Scientist: What is the target, and where is the antibody modelled to sit?

Colleague: It is an MTH1187 family thiamine-binding protein from the TACK group. The site is mostly helical and rich in both positive and negative side chains. Structures and binding outcomes alike are predictions from modelled interfaces, not measurements.

Scientist: The target sequence is: MTVVADLSIMPVGEGTSLSKYVKRAVEELKRFGLKVDVGAMSTSVEAETTEEIFKAFEKAKEALFEMGAKRVYMVIKIDERRDKPISIESKKSAVLK

The starting antibody Fv is: VH: QVQLLESGAELARPGASVKLSCKASGYDFTNSLMQWVRQRPGQGLEWIGAIMVFSDSKRYSQKFKGKATLTADTSSSTASMQLSSLASEDSAVYYCARLGFRKSYWGQGTSVTVSS VL: DIQMTQSPSSLSASLGGKVTITCKANQDIRKDVAWYQHKPGKGPRLLIYYASRLRSGISSRFSGSGSGRDYSFSISNLEPEDAATYYCLQNYRDPVTFGGGTKLEIK

Backbone model:
Amino acid sequence: MTVVADLSIMPVGEGTSLSKYVKRAVEELKRFGLKVDVGAMSTSVEAETTEEIFKAFEKAKEALFEMGAKRVYMVIKIDERRDKPISIESKKSAVLK
Amino acid sequence: QVQLLESGAELARPGASVKLSCKASGYDFTNSLMQWVRQRPGQGLEWIGAIMVFSDSKRYSQKFKGKATLTADTSSSTASMQLSSLASEDSAVYYCARLGFRKSYWGQGTSVTVSS
Amino acid sequence: DIQMTQSPSSLSASLGGKVTITCKANQDIRKDVAWYQHKPGKGPRLLIYYASRLRSGISSRFSGSGSGRDYSFSISNLEPEDAATYYCLQNYRDPVTFGGGTKLEIK
């Protein structure tokens, strides 16, 4: 069973140049071992369980605090299917015909 | 299959440098991370550091700052570690590894012996 | 740095028996603990992740538990191939740190 999720993450109060924080979050998601697809507005990931998603996203959040952020804002979307496998690619393919 | 193939054994004199390599296959090396771990004779495992190939970001254990230098070459899918100013305590087996949440891949280890 | 105190350092046990190994962290590591089997001449093999999760393809004779700072790992129905050195590892914060290891002999 596969879960697909999206993360939008940013520090609050760190100015307008946020790419270094998003880069670090992506690094932590890849280090965690998730398949990662970086989009224009968010980062998509695949995991086996929703629990893995929350743990990976928590590690990304903590990494931003380690970089000096004092407040972190996150938007999370999660899609879990128990009737058949899903992936980032299968979700994209379903809408591109 | 993910495979991490490390370079051969090294014999060095004190004060010299050696460069260890780890050739990766079976996954997207460019969008990944490589970690390094050592084991001294009769001792446990020590984490040296990591390189995120994607971003060229590097993180080192404090003990190995100035001792180890991590690099990666995406064209050959090879991560490398240079060990400088070698001393007898640097004699060890050195592993490249990917240490994730539930995924773990390790090289076979490279023996480094520092002797006069 | 997070220190992982593993005990015992060595242990001897009979075929078919059960052993338990412990690791204690010097701070809460939120179950971000893995257990590895290490045999000479090979890279370590992951058995248990996130304190209690069995890696796919690993025998259910291996188990783990714990939370906070205190973690344990057990092998039941010991087999000859279980002779190895076992390590806990925390991946909660860099630097990644290992327990001192437990050498298991089967007699």
């Amino acid at each position: 069973m596969t879960v697909v999720a999206d993360l939008s993450i940013m520090p609050v109060g760190e100015g307008t140049s946020l790419s270094k924080y998003v880069k670090r979050a992506v690094e932590e998601l890849k280090r965690f071992g998730l398949k990662v697809d970086v989009g224009a507005m968010s980062t998509s990931v695949e995991a086996e369980t929703t629990e893995e998603i929350f743990k990976a996203f928590e590690k990304a959040k903590e990494a931003l605090f380690e970089m000096g952020a004092k407040r972190v804002y996150m938007v999370i979307k999660i899609d879990e299917r128990r009737d058949k496998p899903i992936s980032i690619e299968s979700k994209k393919s379903a809408v591109l015909k | 299959q993910v495979q991490l193939l490390e370079s051969g054994a090294e014999l060095a004199r004190p004060g010299a440098s050696v460069k260890l390599s780890c050739k990766a296959s079976g996954y997207d090396f460019t969008n990944s991370l490589m970690q390094w771990v050592r084991q001294r004779p009769g001792q446990g495992l020590e984490w040296i550091g990591a390189i995120m190939v994607f971003s060229d970001s590097k993180r080192y254990s404090q003990k190995f700052k100035g001792k180890a230098t991590l690099t990666a070459d995406t064209s050959s899918s090879t991560a490398s570690m240079q060990l400088s100013s070698l001393a007898s305590e640097d004699s060890a087996v050195y592993y490249c590894a990917r240490l994730g949440f539930r995924k773990s891949y390790w090289g076979q280890g490279t023996s480094v012996t520092v002797s006069s | 740095d997070i220190q992982m105190t593993q005990s015992p350092s060595s242990l001897s046990a009979s075929l078919g028996g059960k052993v338990t190994i412990t690791c204690k962290a010097n701070q809460d590591i939120r179950k971000d603990v893995a257990w590895y089997q290490h045999k000479p001449g090979k890279g370590p093999r992951l058995l248990i992740y996130y304190a209690s999760r069995l890696r796919s393809g690993i025998s259910s004779r291996f188990s783990g538990s714990g939370s906070g700072r205190d973690y344990s790992f057990s092998i039941s129905n010991l087999e000859p191939e279980d002779a190895a050195t076992y390590y806990c590892l925390q991946n909660y914060r860099d630097p990644v740190t290992f327990g001192g290891g437990t050498k298991l002999e089967i007699k």

Numbering is sequential along each chain. Let's mark antibody residues VH or VL and leave the target's unmarked. VH arginine 59 to methionine: good idea or bad idea for binding?

Colleague: Bad idea; predicted binding drops. VH Arg59, in CDR-H2, lies near the like-charged Arg24 and Arg31, while methionine just grazes Arg31. Relieving repulsion might be expected to help, so the contacts don't explain the loss. The starting design remains our baseline, the best so far, on which each variant is built.

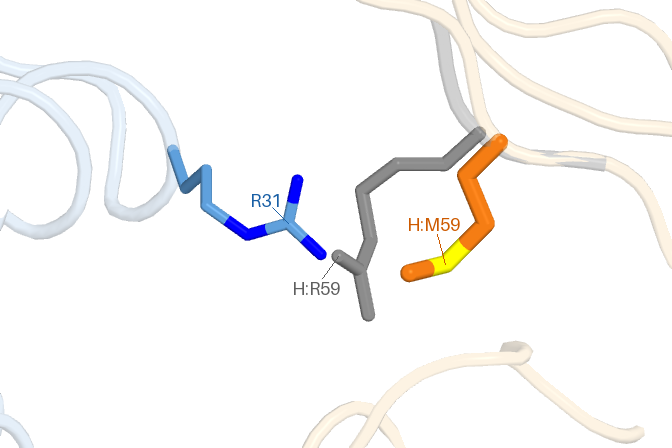
VH arginine 59 to methionine near Arg31, with the old binder laid onto the new pose, the old side chain gray, the new orange and target residues blue. Only one of the repeated predictions is pictured each time, with dashes for its possible hydrogen bonds; the text follows the consensus of the predictions, so the two can differ.

Scientist: Is the VL arginine 93 to phenylalanine variant a stronger binder than the baseline, or a weaker one?

Colleague: A weaker one, by prediction. Either side chain at this CDR-L3 position only brushes Glu66. VH Asn31 gains contact with Lys30 and VL Tyr92 with Lys59, leaving the decline unexplained.

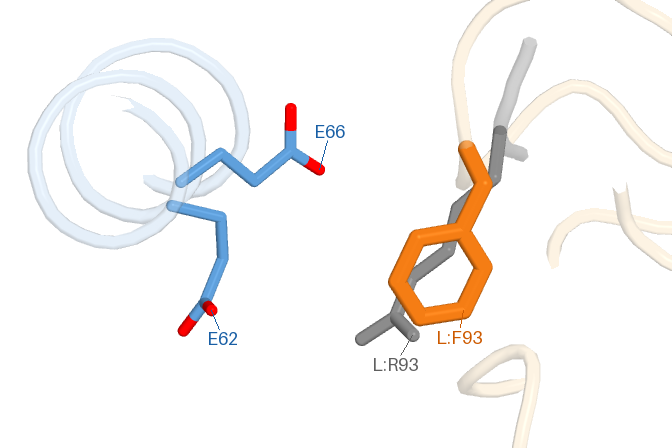
VL arginine 93 to phenylalanine, with Glu62 and Glu66.

Scientist: VH methionine 52 to arginine would impair recognition of the target. True?

Colleague: True, predicted recognition suffers badly. VH Met52, in CDR-H2, rests against Glu27, and the variant cannot be placed reliably. Perhaps arginine is poorly tolerated so near the positive Lys30 and Arg31.

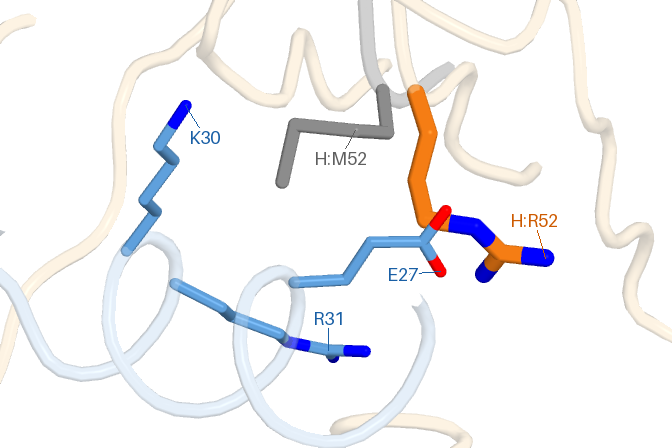
VH methionine 52 to arginine, laid onto the earlier design's pose, with Glu27, Lys30 and Arg31.

Scientist: How would you describe the impact of VH arginine 102 to lysine?

Colleague: Positive, the prediction says, and it becomes the baseline. In CDR-H3, lysine keeps arginine's salt bridges to Glu48 and Glu52, though it no longer nestles against Glu48, and VH Phe101 loses touch with Glu52. Its compact charged tip may suit this acidic patch better.

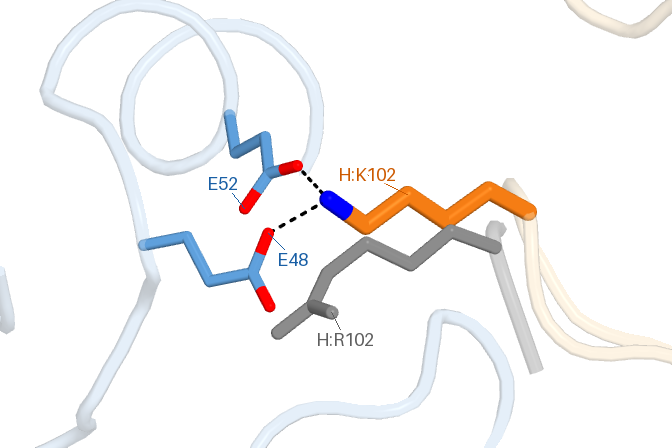
VH arginine 102 to lysine, with Glu48 and Glu52.

Scientist: VH arginine 98 to aspartate: good idea or bad?

Colleague: Bad; computed affinity falls. Neither residue at this CDR-H3 position touches the target consistently. Elsewhere, hydrogen bonds vanish from VH Ser57 to Glu27 and from VH Lys103 to the Gly33 backbone, as does VL Arg30's salt bridge to Glu62. Reversing the charge may disturb the loop and shift the antibody.

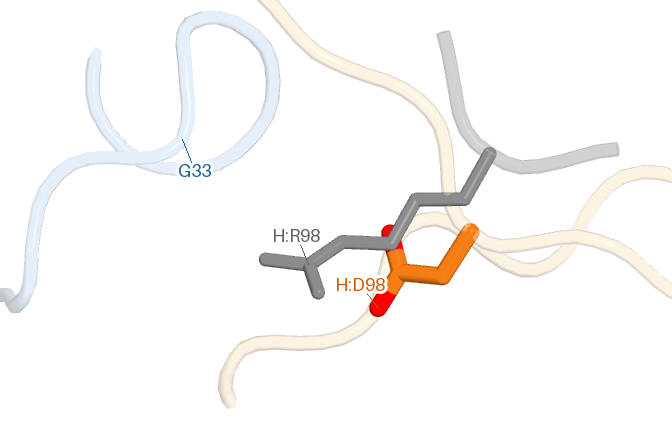
VH arginine 98 to aspartate, with Gly33.

Scientist: Take VH lysine 102 to asparagine together with VL arginine 53 to asparagine. Stronger or weaker?

Colleague: Weaker, as modelled. VH Lys102's salt bridges to Glu48 and Glu52 disappear, along with the bridge from VL Arg53, in CDR-L2, to Glu51. The short, neutral asparagines scarcely reach Glu52 and Glu51. Lost charge pairing probably matters, but neither replacement can be blamed alone.

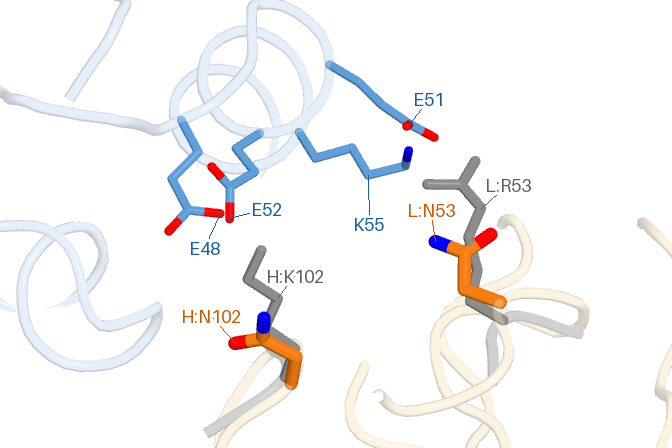
VH lysine 102 and VL arginine 53 to asparagine, with Glu48, Glu51, Glu52 and Lys55.

Scientist: VH arginine 98 to asparagine plus VH phenylalanine 101 to valine would impair recognition. True?

Colleague: True, according to the prediction. VH position 98 still makes no lasting contact. VH Phe101, in CDR-H3, lies against Phe32 and Lys55 and shares a backbone hydrogen bond with Phe32; the smaller valine keeps only the packing against Phe32. VH Lys103 also loses its bond to Gly33. Either replacement could contribute.

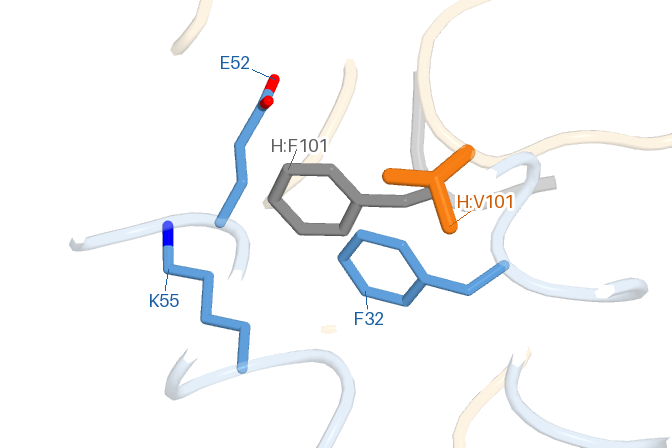
VH phenylalanine 101 to valine, with Phe32, Glu52 and Lys55.

Scientist: What is the impact of VL arginine 93 to tyrosine?

Colleague: Negative, in the model. In the current baseline, VL Arg93 forms salt bridges with Glu62 and Glu66, whereas tyrosine merely skims Glu66 and Arg31. VH Ser57 and VH Lys103 lose their hydrogen bonds too. A positive charge may be preferred here, although phenylalanine also loses against a baseline lacking those bridges.

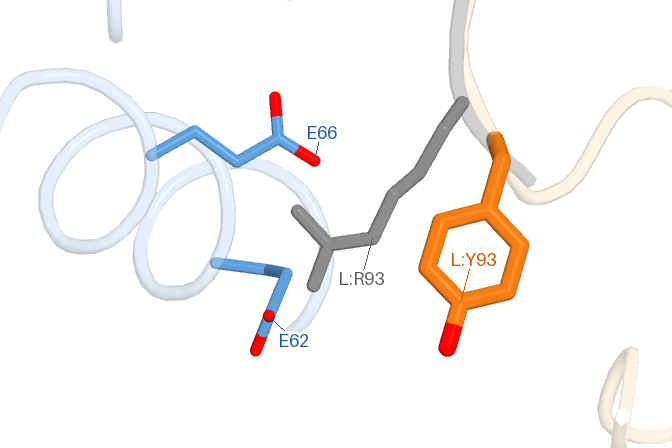
VL arginine 93 to tyrosine, with Glu62 and Glu66.

Scientist: VH asparagine 31 to glutamine with VL arginine 53 to tyrosine: good idea or bad?

Colleague: Good; predicted affinity rises, and both enter the baseline. In CDR-H1, glutamine preserves asparagine's hydrogen bond to Lys30. Tyrosine trades the salt bridge with Glu51 for a hydrogen bond and close packing there, and removes a positive charge beside Lys55. That relief may help, but the credit cannot be divided between the replacements.

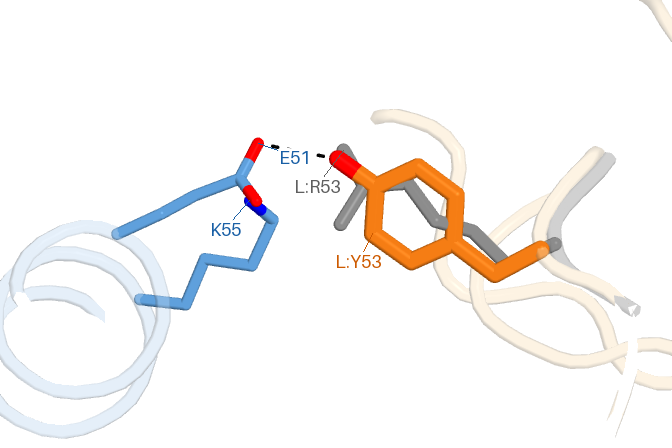
VL arginine 53 to tyrosine, with Glu51 and Lys55.

Scientist: Does VH phenylalanine 101 to tyrosine make a stronger binder or a weaker one?

Colleague: Neither; it is predicted to bind about equally, so phenylalanine stays. Tyrosine retains the contacts with Phe32 and Lys55, reaches Glu52 and adds a hydrogen bond to Lys55. Losing VH Lys103's bond to Gly33 may offset those gains.

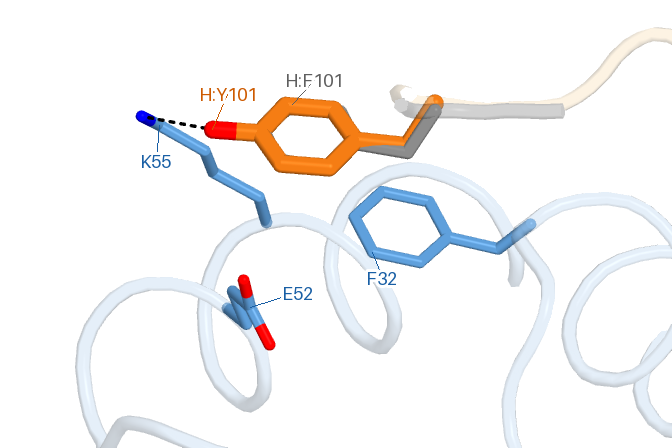
VH phenylalanine 101 to tyrosine, with Phe32, Glu52 and Lys55.

Scientist: VH leucine 33 to aspartate would impair recognition. True?

Colleague: Not true; predicted recognition improves, and this becomes the baseline. Leucine, in CDR-H1, leans on Arg31. Aspartate keeps that contact and adds a salt bridge, a plausible source of the gain. Nearby, VH Gln31 moves its hydrogen bond from Lys30 to the Val36 backbone, while Lys30 now bonds to the VH Thr30 backbone and touches VH Met52.

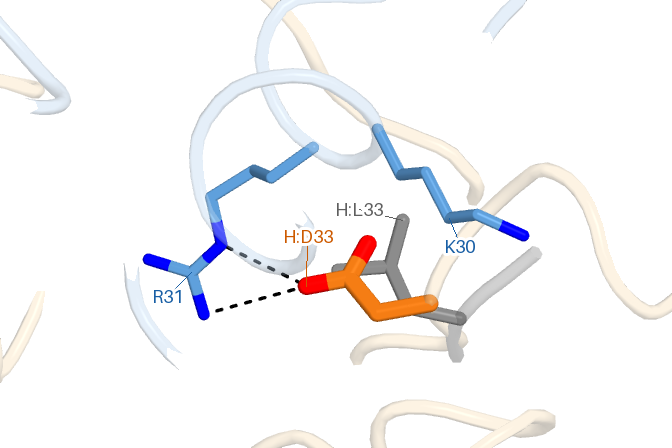
VH leucine 33 to aspartate, with Lys30 and Arg31.

Scientist: How would you describe the impact of VH serine 57 to isoleucine combined with VH lysine 102 to arginine?

Colleague: Strongly negative, by prediction. In CDR-H2, isoleucine touches Glu27 but cannot supply serine's hydrogen bond. Arginine bridges to Glu52 but misses Glu48, and VH Phe54 loses contact with Glu27. The earlier comparison also favors lysine, though each replacement's share of this large drop is unknown.

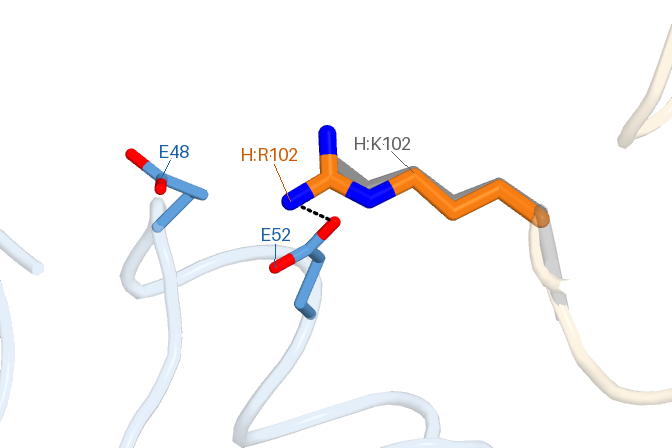
VH lysine 102 to arginine, with Glu48 and Glu52.

Scientist: VL aspartate 94 to tryptophan: good idea or bad?

Colleague: Bad; expected binding drops. This CDR-L3 aspartate forms a salt bridge with Arg31. Tryptophan lies against that arginine instead, and VL Asn91 gains a hydrogen bond to it, but these apparently cannot make up for the lost charge pairing.

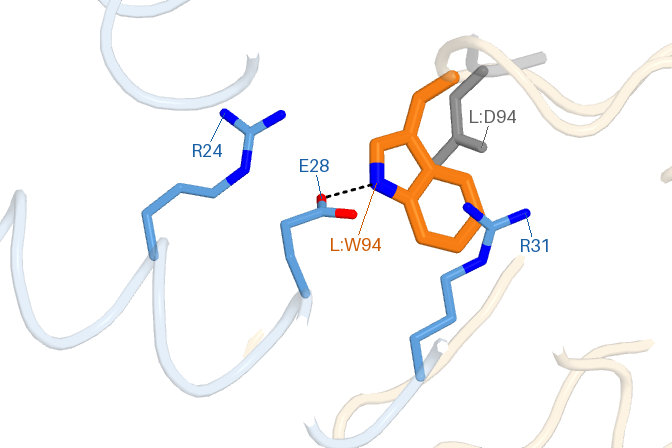
VL aspartate 94 to tryptophan, with Arg24, Glu28 and Arg31.

Scientist: Is the VH leucine 99 to histidine variant stronger or weaker?

Colleague: Weaker, as computed. Both residues at this CDR-H3 position hardly reach Arg31. VH Met52 gains contact with Arg31, but VH Ser55 parts from Lys23 and VL Tyr92 loses its backbone hydrogen bond to Lys59, suggesting an indirect effect.

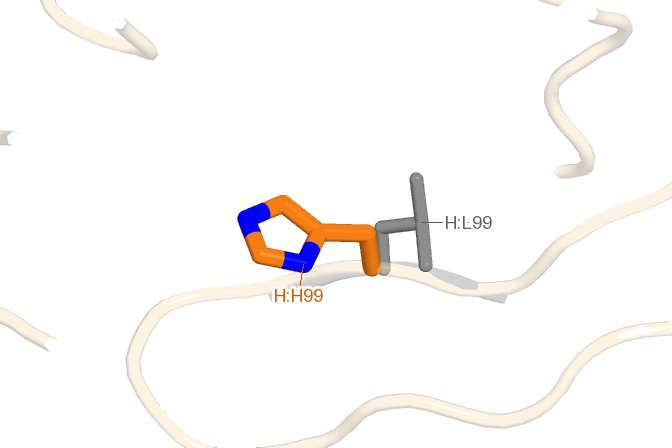
VH leucine 99 to histidine, with no target residue close enough to draw.

Scientist: VL arginine 30 to lysine would impair recognition. True?

Colleague: Not true; predicted recognition holds about steady, and the baseline keeps arginine. Its salt bridge from CDR-L1 to Glu62 appears dispensable, since lysine fares similarly without any persistent contact.

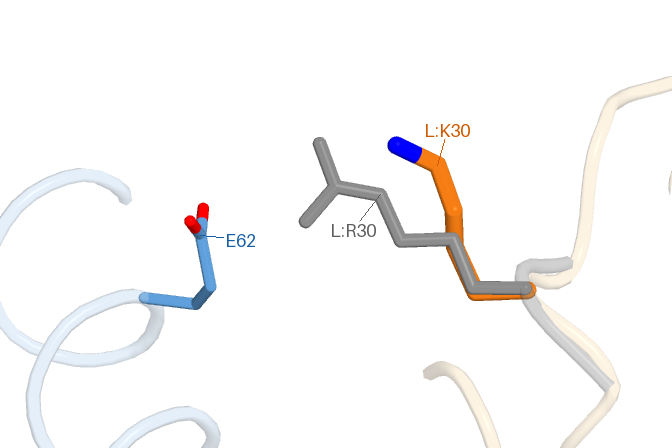
VL arginine 30 to lysine, with Glu62.

Scientist: What is the impact of VH threonine 30 to isoleucine?

Colleague: Negative, the model suggests. The VH Thr30 backbone hydrogen-bonds to Lys30, while isoleucine holds no stable contact. VH Gln31 switches back from Val36 to Lys30, VH Phe54 leaves Val26, and VH Ser55 leaves Lys23. Despite new contacts from VH Met52 and VH Arg98, CDR-H1 may sit less favorably.

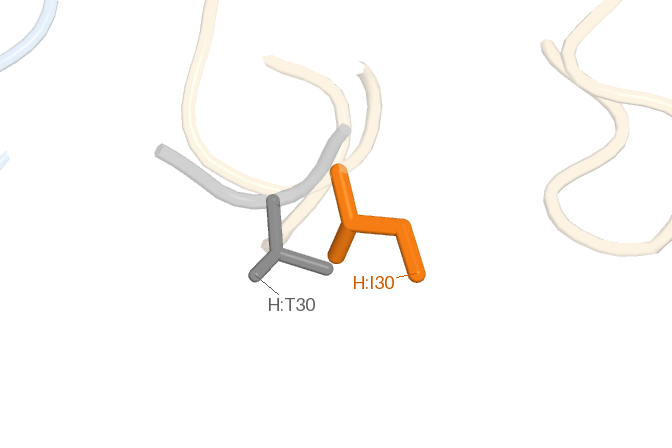
VH threonine 30 to isoleucine, with no target residue close enough to draw.

Scientist: Which design is best overall?

Colleague: The one carrying VH Gln31, VH Asp33, VH Lys102 and VL Tyr53. It is predicted to bind far better than the start, with a confidently modelled interface. Its sequence is: VH: QVQLLESGAELARPGASVKLSCKASGYDFTQSDMQWVRQRPGQGLEWIGAIMVFSDSKRYSQKFKGKATLTADTSSSTASMQLSSLASEDSAVYYCARLGFKKSYWGQGTSVTVSS VL: DIQMTQSPSSLSASLGGKVTITCKANQDIRKDVAWYQHKPGKGPRLLIYYASYLRSGISSRFSGSGSGRDYSFSISNLEPEDAATYYCLQNYRDPVTFGGGTKLEIK

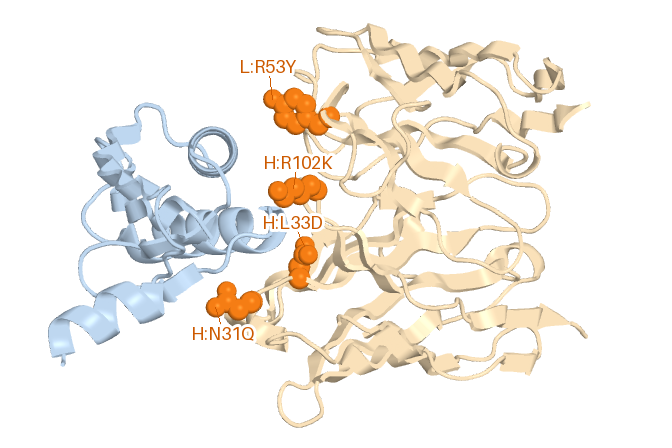
The whole final complex, target pale blue and binder pale orange, with side chains that differ from the start as orange spheres.

Scientist: So what does this target want from a binder?

Colleague: The predictions favor matching charge patch by patch: aspartates at VH 33 and VL 94 for Arg31, lysine at VH 102 for Glu48 and Glu52, and arginine at VL 93 near Glu66. They favor an aromatic ring at VH 101 against Phe32 and Lys55, and VH Met52 and VH Ser57 beside Glu27, though the ring and the serine are only ever removed in paired replacements. Likewise, VL Tyr53 at Glu51 and VH Gln31 are favored as a pair. VH Phe54, VL Tyr50 and the VL Asp32 salt bridge to Lys59 also form part of the modelled interface, but are untested.

The predictions disfavor arginine at VH 52, aromatics in place of the CDR-L3 charges, and stripping positive charge from the acidic patch. They also favor keeping VH Thr30, VH Arg59, VH Arg98 and VH Leu99: a side chain with little direct contact, or even an apparent charge conflict, is not necessarily safe to replace.